The target was an RNA polymerase sigma-70 factor of the ECF subfamily from Bacteroidota, or possibly one domain of it. Such factors direct bacterial RNA polymerase to particular promoters.

Target sequence: MDGDRHAATLLVRRTEKLVAQIVFKMLGNHPDRKDLTQDIYLKTFRYLPRFRFQCKLSTWVAQISYTTCLDHLQKYRLELITISTGDELSLGNTCSQEISGDIPDASQLLSIKERSEILEKLSTTLPPVYRTLITLFHKEELSVEEIRDITGLPVGTVKNYLFRARKVLKESLLNHYSKEDL

Starting binder, a 67-residue miniprotein: MKITVELDENLKQGFTPVFVEIEDGGKKVAVLMSYFFKKPSELTEEVLRRFKEMAVAKALERLRKLQ

Folding the sequences together gives this model.
């Protein structure tokens, strides 16, 4: 019992940053984030006896995090569409947020780290799954295989979605700088 | 003007992303949107068509703002 409580505490501490990143990127600033984080860990501990160590524990917890958030989006999104008029779909996941804050000049983006930070900031304009993939690949530096294991998307699909997301972000960046400084 | 529309149906994952790219006069705009659903039966042909139309309209709106 005492060893189990210590191991549980260590698991939470080792995974909480990654879980928080997935929840934030999937849900944004939704007030449900704290409740979903609790649900994620309740599921994690419920299923932990079945974990067979075929992947990293952090990857497994990330999988639970992603699927829990995706399930929430599917439920919440359906209710929004039903409330909206039949003349238009209410897609609360549309990329409608303006890029805010200070974005460095293109000439100042010299390192891979700096480009990753800019891509993450711009990624807030992407739909939830796409901004999550960008964060997992560029910020958390996970492999496409690890992202497949987390999301259940085939490797080819993960690569394609990352390509499309980067293309959207690149064009947003170029249009931003051509309007002001280029 | 060239408009490219690509849509995936991730039925097991319960979402369908659409990618729209518009190229006009040397300007490029790209938009990604996703539609989330609980059951595959909710993704009817009419829903897909309206979703594609919304994505194209969004891309055209962004293109107009560049001019």
């Amino acid at each position: 019992m005492d060893g189990d409580r210590h191991a549980a505490t260590l698991l939470v501490r080792r995974t909480e940053k990654l879980v928080a990143q997935i929840v934030f990127k999937m849900l944004g600033n939704h007030p449900d984030r704290k409740d979903l984080t609790q649900d994620i860990y309740l599921k994690t501990f419920r299923y932990l006896p079945r974990f067979r160590f075929q992947c990293k524990l952090s990857t497994w917890v990330a999988q639970i995090s992603y699927t829990t958030c995706l399930d929430h989006l599917q439920k919440y999104r359906l209710e929004l569409i039903t409330i909206s008029t039949g003349d238009e779909l209410s897609l609360g996941n549309t990329c409608s947020q303006e890029i805010s804050g200070d974005i460095p000049d293109a000439s100042q983006l010299l390192s891979i780290k700096e480009r990753s930070e800019i891509l993450e900031k711009l990624s807030t304009t992407l739909p939830p799954v796409y901004r999550t993939l960008i964060t997992l690949f560029h910020k958390e530096e996970l492999s496409v295989e690890e992202i497949r294991d987390i999301t259940g998307l085939p490797v080819g699909t993960v690569k394609n979605y990352l390509f499309r997301a980067r293309k959207v972000l690149k064009e947003s960046l170029l249009n931003h700088y051509s309007k002001e400084d280029l | 003007m060239k408009i490219t529309v690509e849509l995936d149906e991730n039925l097991k994952q319960g979402f369908t992303p659409v990618f729209v790219e518009i190229e006009d006069g040397g300007k490029k705009v790209a938009v990604l949107m996703s539609y989330f659903f609980k059951k595959p039966s909710e993704l009817t042909e009419e829903v897909l068509r309206r979703f594609k139309e919304m994505a194209v309209a969004k891309a055209l709106e962004r293109l107009r703002k560049l001019q």

The site was largely helical and ran from the target's L70, L73 and Q74, past P127 to Y130, to the stretch from Y161 to N175. The binder met it mainly with three strands. All structures and outcomes described here were computed, not measured.

Each trial altered the reference, meaning the best design up to that point. Changes always name binder residues, and their contact partners belong to the target.

## Trial 1: K38R

The binder's K38, in a loop, only grazed the target's Q74. K38R was predicted to make binding stronger, and the variant became the reference. The arginine lay against both Q74 and K75, although the binder's M33 lost contact with T94. No salt bridge formed, so the benefit probably came from the broader packing surface of the guanidinium group.

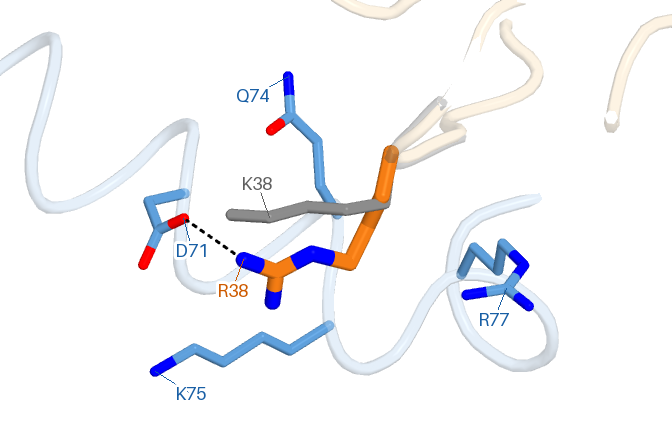
K38R near target D71, Q74, K75 and R77, with the old binder overlaid on the new pose and the old side chain gray, the new one orange and target residues blue. These views use one predicted model apiece and draw its polar contacts as dashes; the text goes by what most predictions agree on, which may be fewer bonds.

## Trial 2: Q13N/F19W

The binder's loop residue Q13 touched target L153 and made backbone hydrogen bonds with Q74 and T151, while F19, on strand 2, rested on R164 and V168. The Q13N/F19W variant was predicted to be a far weaker binder than the reference. N13 kept only the L153 contact, and W19 added K167. The binder's D8, N10 and F15 also lost interactions. Either the shorter amide or the larger ring could have unsettled the interface.

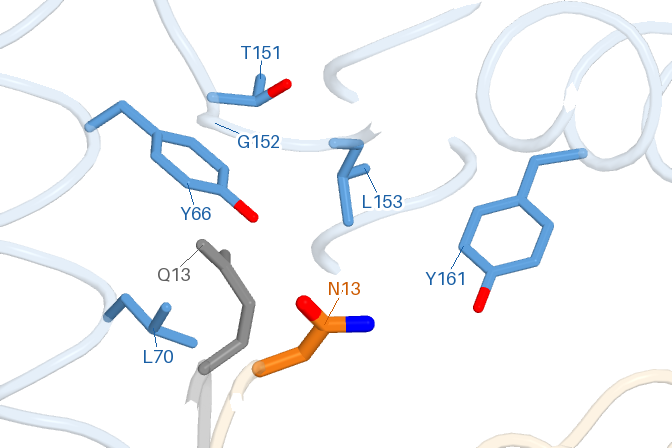
Q13N beside target Y66, L70, T151, G152, L153 and Y161.

## Trial 3: F19G

This trial removed the binder's F19 ring from its place on target R164 and V168. F19G was computed to disfavor complex formation strongly. Glycine made no lasting contact, the binder's D8 lost its salt bridge to R164, and F15 left L153. Added packing by binder E21 and A30 did not compensate. The ring had probably covered nonpolar surface, including the arginine's hydrocarbon stem, and glycine may also have loosened the strand.

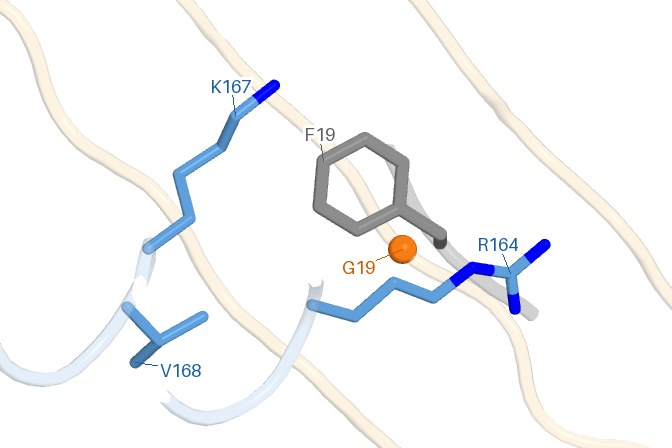
F19G opposite target R164, K167 and V168.

## Trial 4: A30G/E42S

On the binder's strand 3, A30 touched target V168, and the loop residue E42 formed a salt bridge with R77. A30G/E42S made predicted binding much weaker. The variant could not be placed on the target with confidence, so no new contacts could be read. It had given up both a methyl group and a complementary charge, and either loss might have mattered.

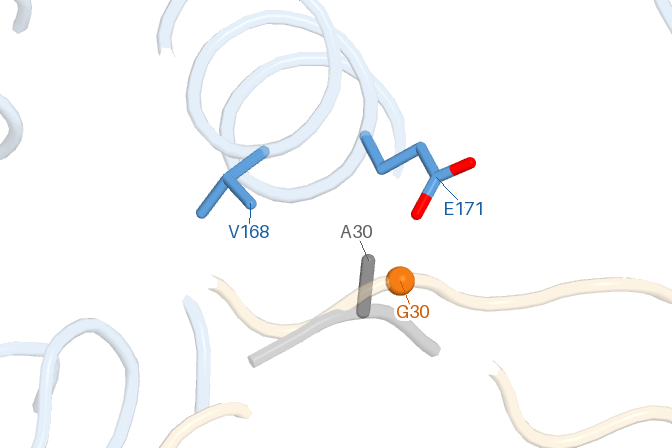
A30G near target V168 and E171, with the variant overlaid on the earlier design's pose.

## Trial 5: F15Y/F36Y

The binder's F15, on strand 2, contacted target V129, L153 and Y161, while F36, on strand 3, lay against L70, L73, Q74, P128 and V129. The F15Y/F36Y variant was expected to bind more weakly than the reference. Y15 traded L153 for L70, and Y36 lost Q74 and V129. Neither hydroxyl found a hydrogen bond on the target. Burying an unpaired polar group may have been costly, but the trial could not show at which position.

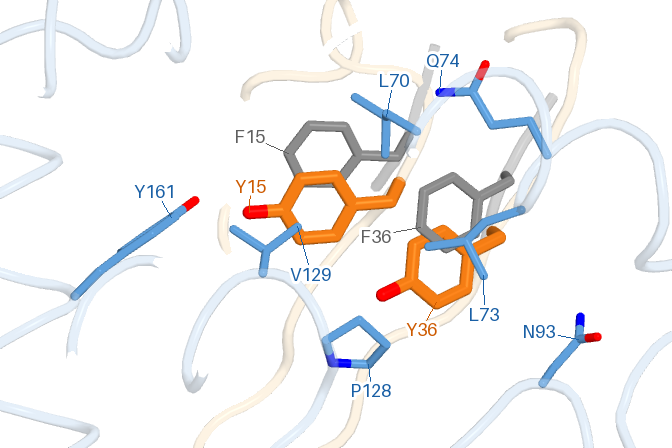
F15Y and F36Y among target L70, L73, Q74, N93, P128, V129 and Y161.

## Trial 6: D8E/A30V

On strand 1, the binder's D8 made a hydrogen bond to target Y161 and a salt bridge with R164. A30 rested on V168. D8E/A30V was predicted to favor complex formation, and both changes entered the reference.

The pose shifted. E8 gave up the salt bridge, but kept the hydrogen bond and also packed against Y161, while V30 reached both V168 and E171. The binder's Q13 gained Y66 and L70, whereas F15 left L153 and F19 left V168. The slightly larger side chains may have seated the sheet better, though neither could be credited alone.

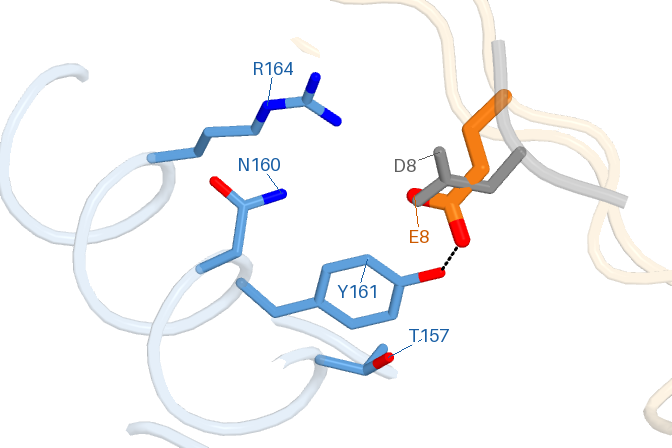
D8E beside target T157, N160, Y161 and R164.

## Trial 7: V30R/K58D

The binder's V30 sat on target V168 and E171, and its helical K58 only brushed Q97. V30R/K58D made binding much weaker in the prediction. R30 lost V168 and, despite contacts with E171, brought its positive charge close to K167. The binder's K28 lost its salt bridge to E171, while D58 gained a hydrogen bond to S96. Repulsion and poorer nonpolar packing at position 30 were plausible causes, although the charge reversal at 58 could have contributed.

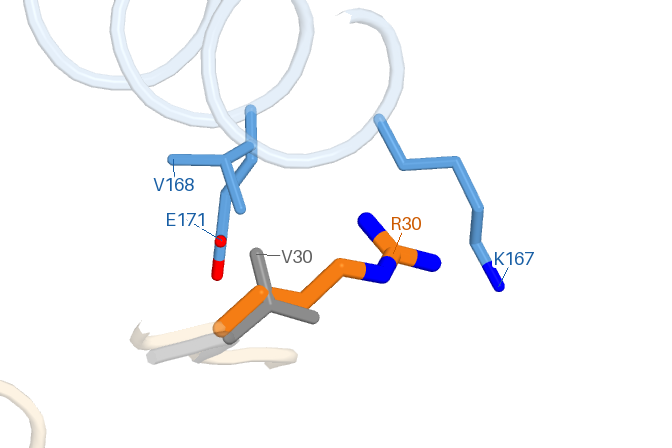
V30R facing target K167, V168 and E171.

## Trial 8: N10Y/E21W

The binder's N10, on strand 1, had hydrogen-bonded to target Y161, and E21, on strand 2, paired with K167. The N10Y/E21W variant was modelled as a far weaker binder than the reference. No reliable pose emerged. Large rings may have been hard to accommodate at these polar positions, and tryptophan could not replace the salt bridge, but the two effects were inseparable.

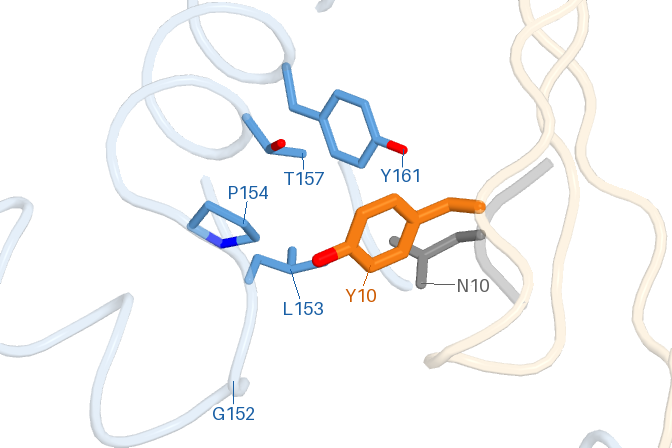
N10Y near target G152, L153, P154, T157 and Y161.

## Trial 9: Q13H

The binder's Q13 now had hydrogen bonds involving target Y66, Q74 and T151, and packed against L70 and L153. Q13H was predicted to disfavor complex formation. Histidine retained only L153, although the neighboring binder G14 gained a backbone hydrogen bond to Q74. In this setting, the rigid ring apparently could not replace the links made by the flexible glutamine.

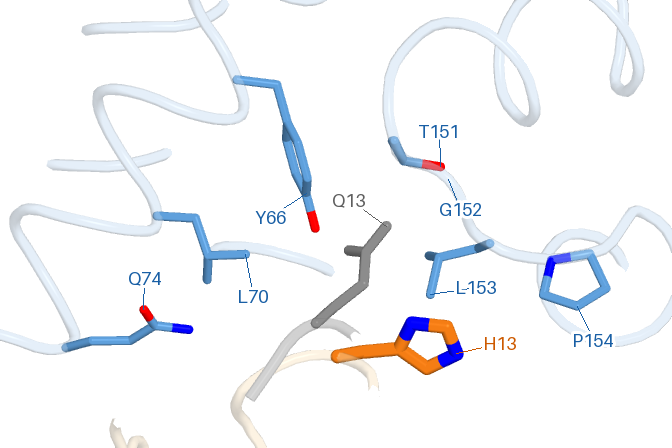
Q13H among target Y66, L70, Q74, T151, G152, L153 and P154.

## Trial 10: N10Q

This change lengthened the binder's N10, a hydrogen-bond partner of target Y161, by one methylene group. N10Q made essentially no difference to predicted binding and was not kept. Glutamine formed a hydrogen bond to the same tyrosine, suggesting that an amide of either length could serve.

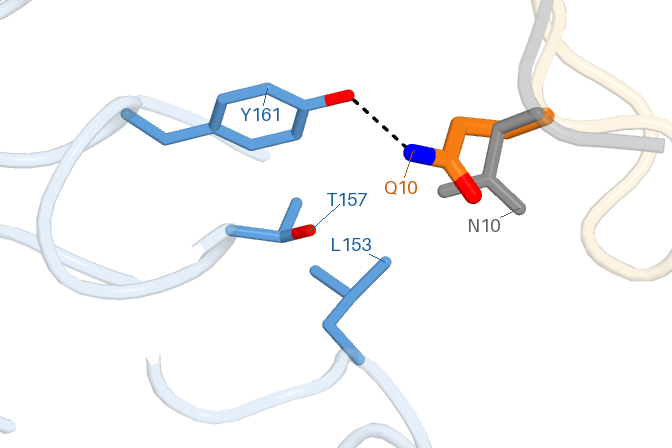
N10Q beside target L153, T157 and Y161.

## Trial 11: K12G

The binder's K12 lay in the loop before strand 2 and had no persistent contact with the target. The K12G variant was computed to be a weaker binder than the reference. Glycine made no contact either, but the binder's Q13 lost L70 and F36 lost V129. The effect was therefore probably indirect, with a more flexible loop positioning its neighbors less well.

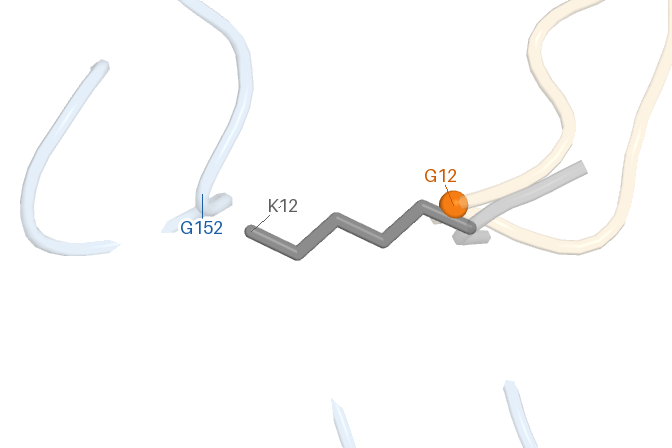
K12G near target G152.

## Trial 12: E8W

The binder's E8 both packed against target Y161 and hydrogen-bonded to it. E8W was expected to disfavor complex formation heavily. With no trustworthy pose, the cause remained uncertain. Aspartate and glutamate had both suited this spot near the target's positive R164, so the bulky, uncharged indole may have been wrong in both size and charge.

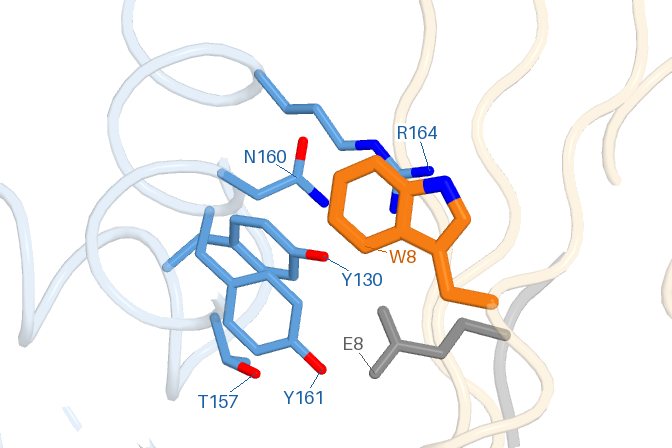
E8W near target Y130, T157, N160, Y161 and R164, with the variant overlaid on the earlier design's pose.

## Trial 13: P17W

On strand 2, the binder's P17 nestled against two target tyrosines, Y130 and Y161. P17W was predicted to make binding weaker. Tryptophan hydrogen-bonded to both and packed against them and R164. However, the binder's E8 lost its hold on Y161, and F19 moved from R164 to V168. The large ring seemed to have won its contacts by displacing its neighbors.

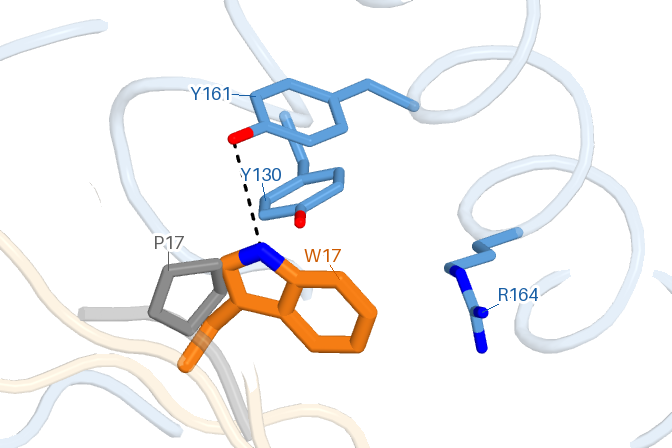
P17W against target Y130, Y161 and R164.

## Trial 14: P17N

The binder's P17 was replaced again, from the same position against target Y130 and Y161. The P17N variant was predicted to be a stronger binder than the reference and took its place. Asparagine hydrogen-bonded to both tyrosines and still packed on Y130. Tryptophan had also bonded to the pair, so the advantage probably lay in doing so with a residue small enough to leave the surrounding contacts intact.

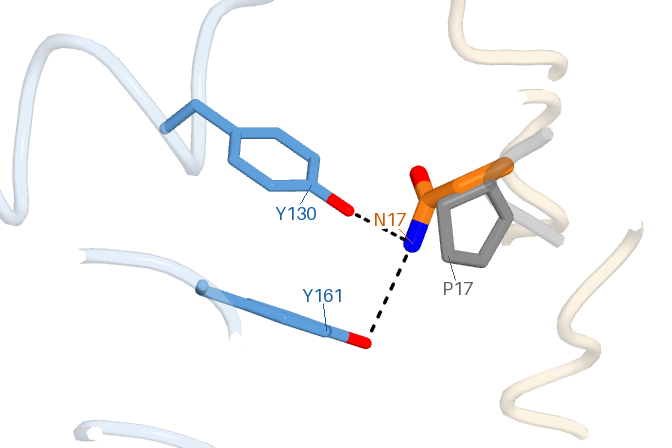
P17N beside target Y130 and Y161.

## Trial 15: F36Y

The binder's F36 occupied the nonpolar patch formed by target L70, L73, P128 and V129. F36Y appeared to leave computed complex formation unaffected and was not carried forward. Tyrosine kept all four contacts and added Q74, so the patch seemed to accept either ring. This cast suspicion on F15Y in trial 5, although the reference had changed since then.

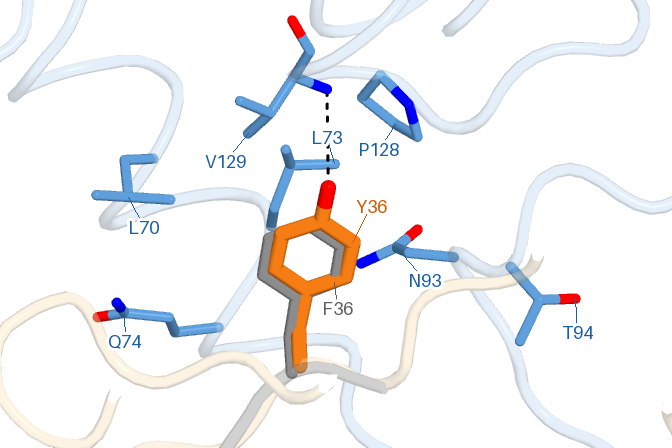
F36Y among target L70, L73, Q74, N93, T94, P128 and V129.

## Trial 16: Q13H

Q13H was retried with N17 now in the binder, where Q13 still engaged target Y66, L70, Q74, T151 and L153. This time the change made predicted binding about the same, and the reference stood. Histidine had a backbone hydrogen bond with Q74, bonded to the backbone of G152, and packed on G152 and L153. The binder's N10 and G14 gained hydrogen bonds to Y161 and Q74, respectively. These substitute links may explain why a change that was costly in trial 9 was tolerated here.

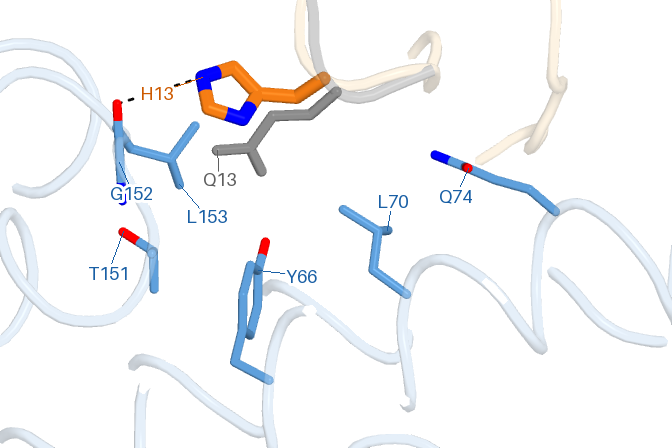
Q13H among target Y66, L70, Q74, T151, G152 and L153.

## Trial 17: F36Y/K58R

The binder's F36 lay on target L70, L73, P128 and V129, while K58, in the helix, had no stable partner. The F36Y/K58R variant was about equal to the reference in modelled binding and was not adopted. Y36 exchanged V129 for Q74 and gained a backbone hydrogen bond with N93, and R58 bonded to the backbone of S96. These bonds to a target loop may have been too exposed to water to add much.

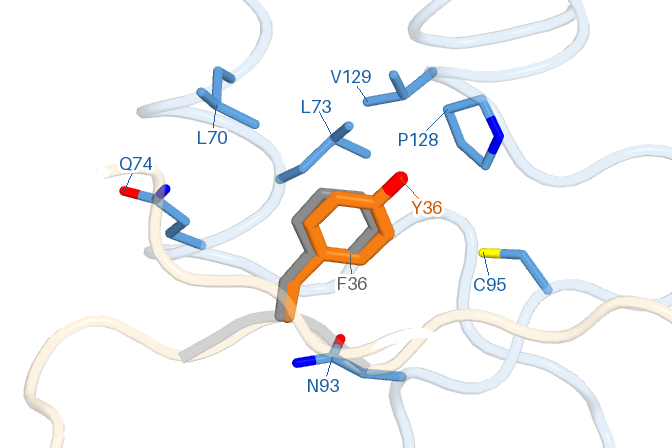
F36Y near target L70, L73, Q74, N93, C95, P128 and V129.

## The resulting design

The best design overall came from trial 14 and carried D8E/P17N/A30V/K38R. It was predicted to bind far more strongly than the starting binder, with a confidently modelled interface.

Final sequence: MKITVELEENLKQGFTNVFVEIEDGGKKVVVLMSYFFRKPSELTEEVLRRFKEMAVAKALERLRKLQ

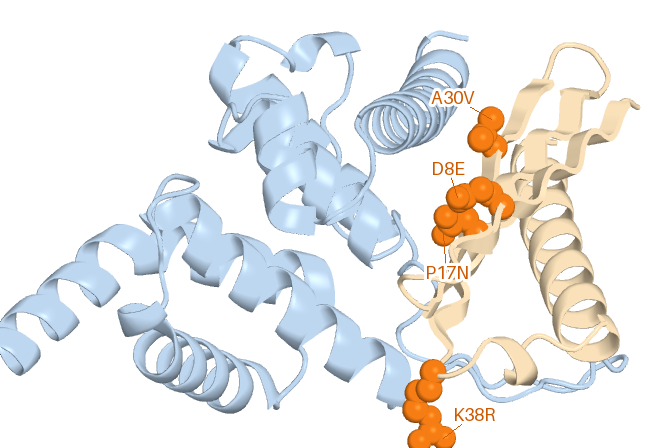
The whole final complex, with the target pale blue, the binder pale orange and the side chains that differ from the start shown as orange spheres.

The predictions favored a sheet that covered the target's nonpolar patches and supplied modestly sized polar partners for its tyrosines. The binder's F15, F19, L32 and F36 provided much of the packing, with tyrosine an acceptable alternative at 36. Around target Y130 and Y161, the preferred residues were asparagine at binder position 17, an acid at 8 and an amide at 10. Glutamine was the most dependable choice at 13, and arginine improved on lysine at 38. Valine at 30, adopted together with E8, suited the surface at target V168. Binder E6, E21, K28 and E42 supplied complementary charges for target R164, K167, E171 and R77, respectively.

The predictions argued against tryptophan at binder positions 8 and 17, and against glycine at 19 or even at 12, which had no steady target contact. Paired changes also warned, less conclusively, against glycine or arginine at 30, tyrosine at 15, large rings at 10, 19 and 21, a shorter amide at 13, and loss of the acid at 42. Added contacts tended to help only when the neighboring interactions largely survived.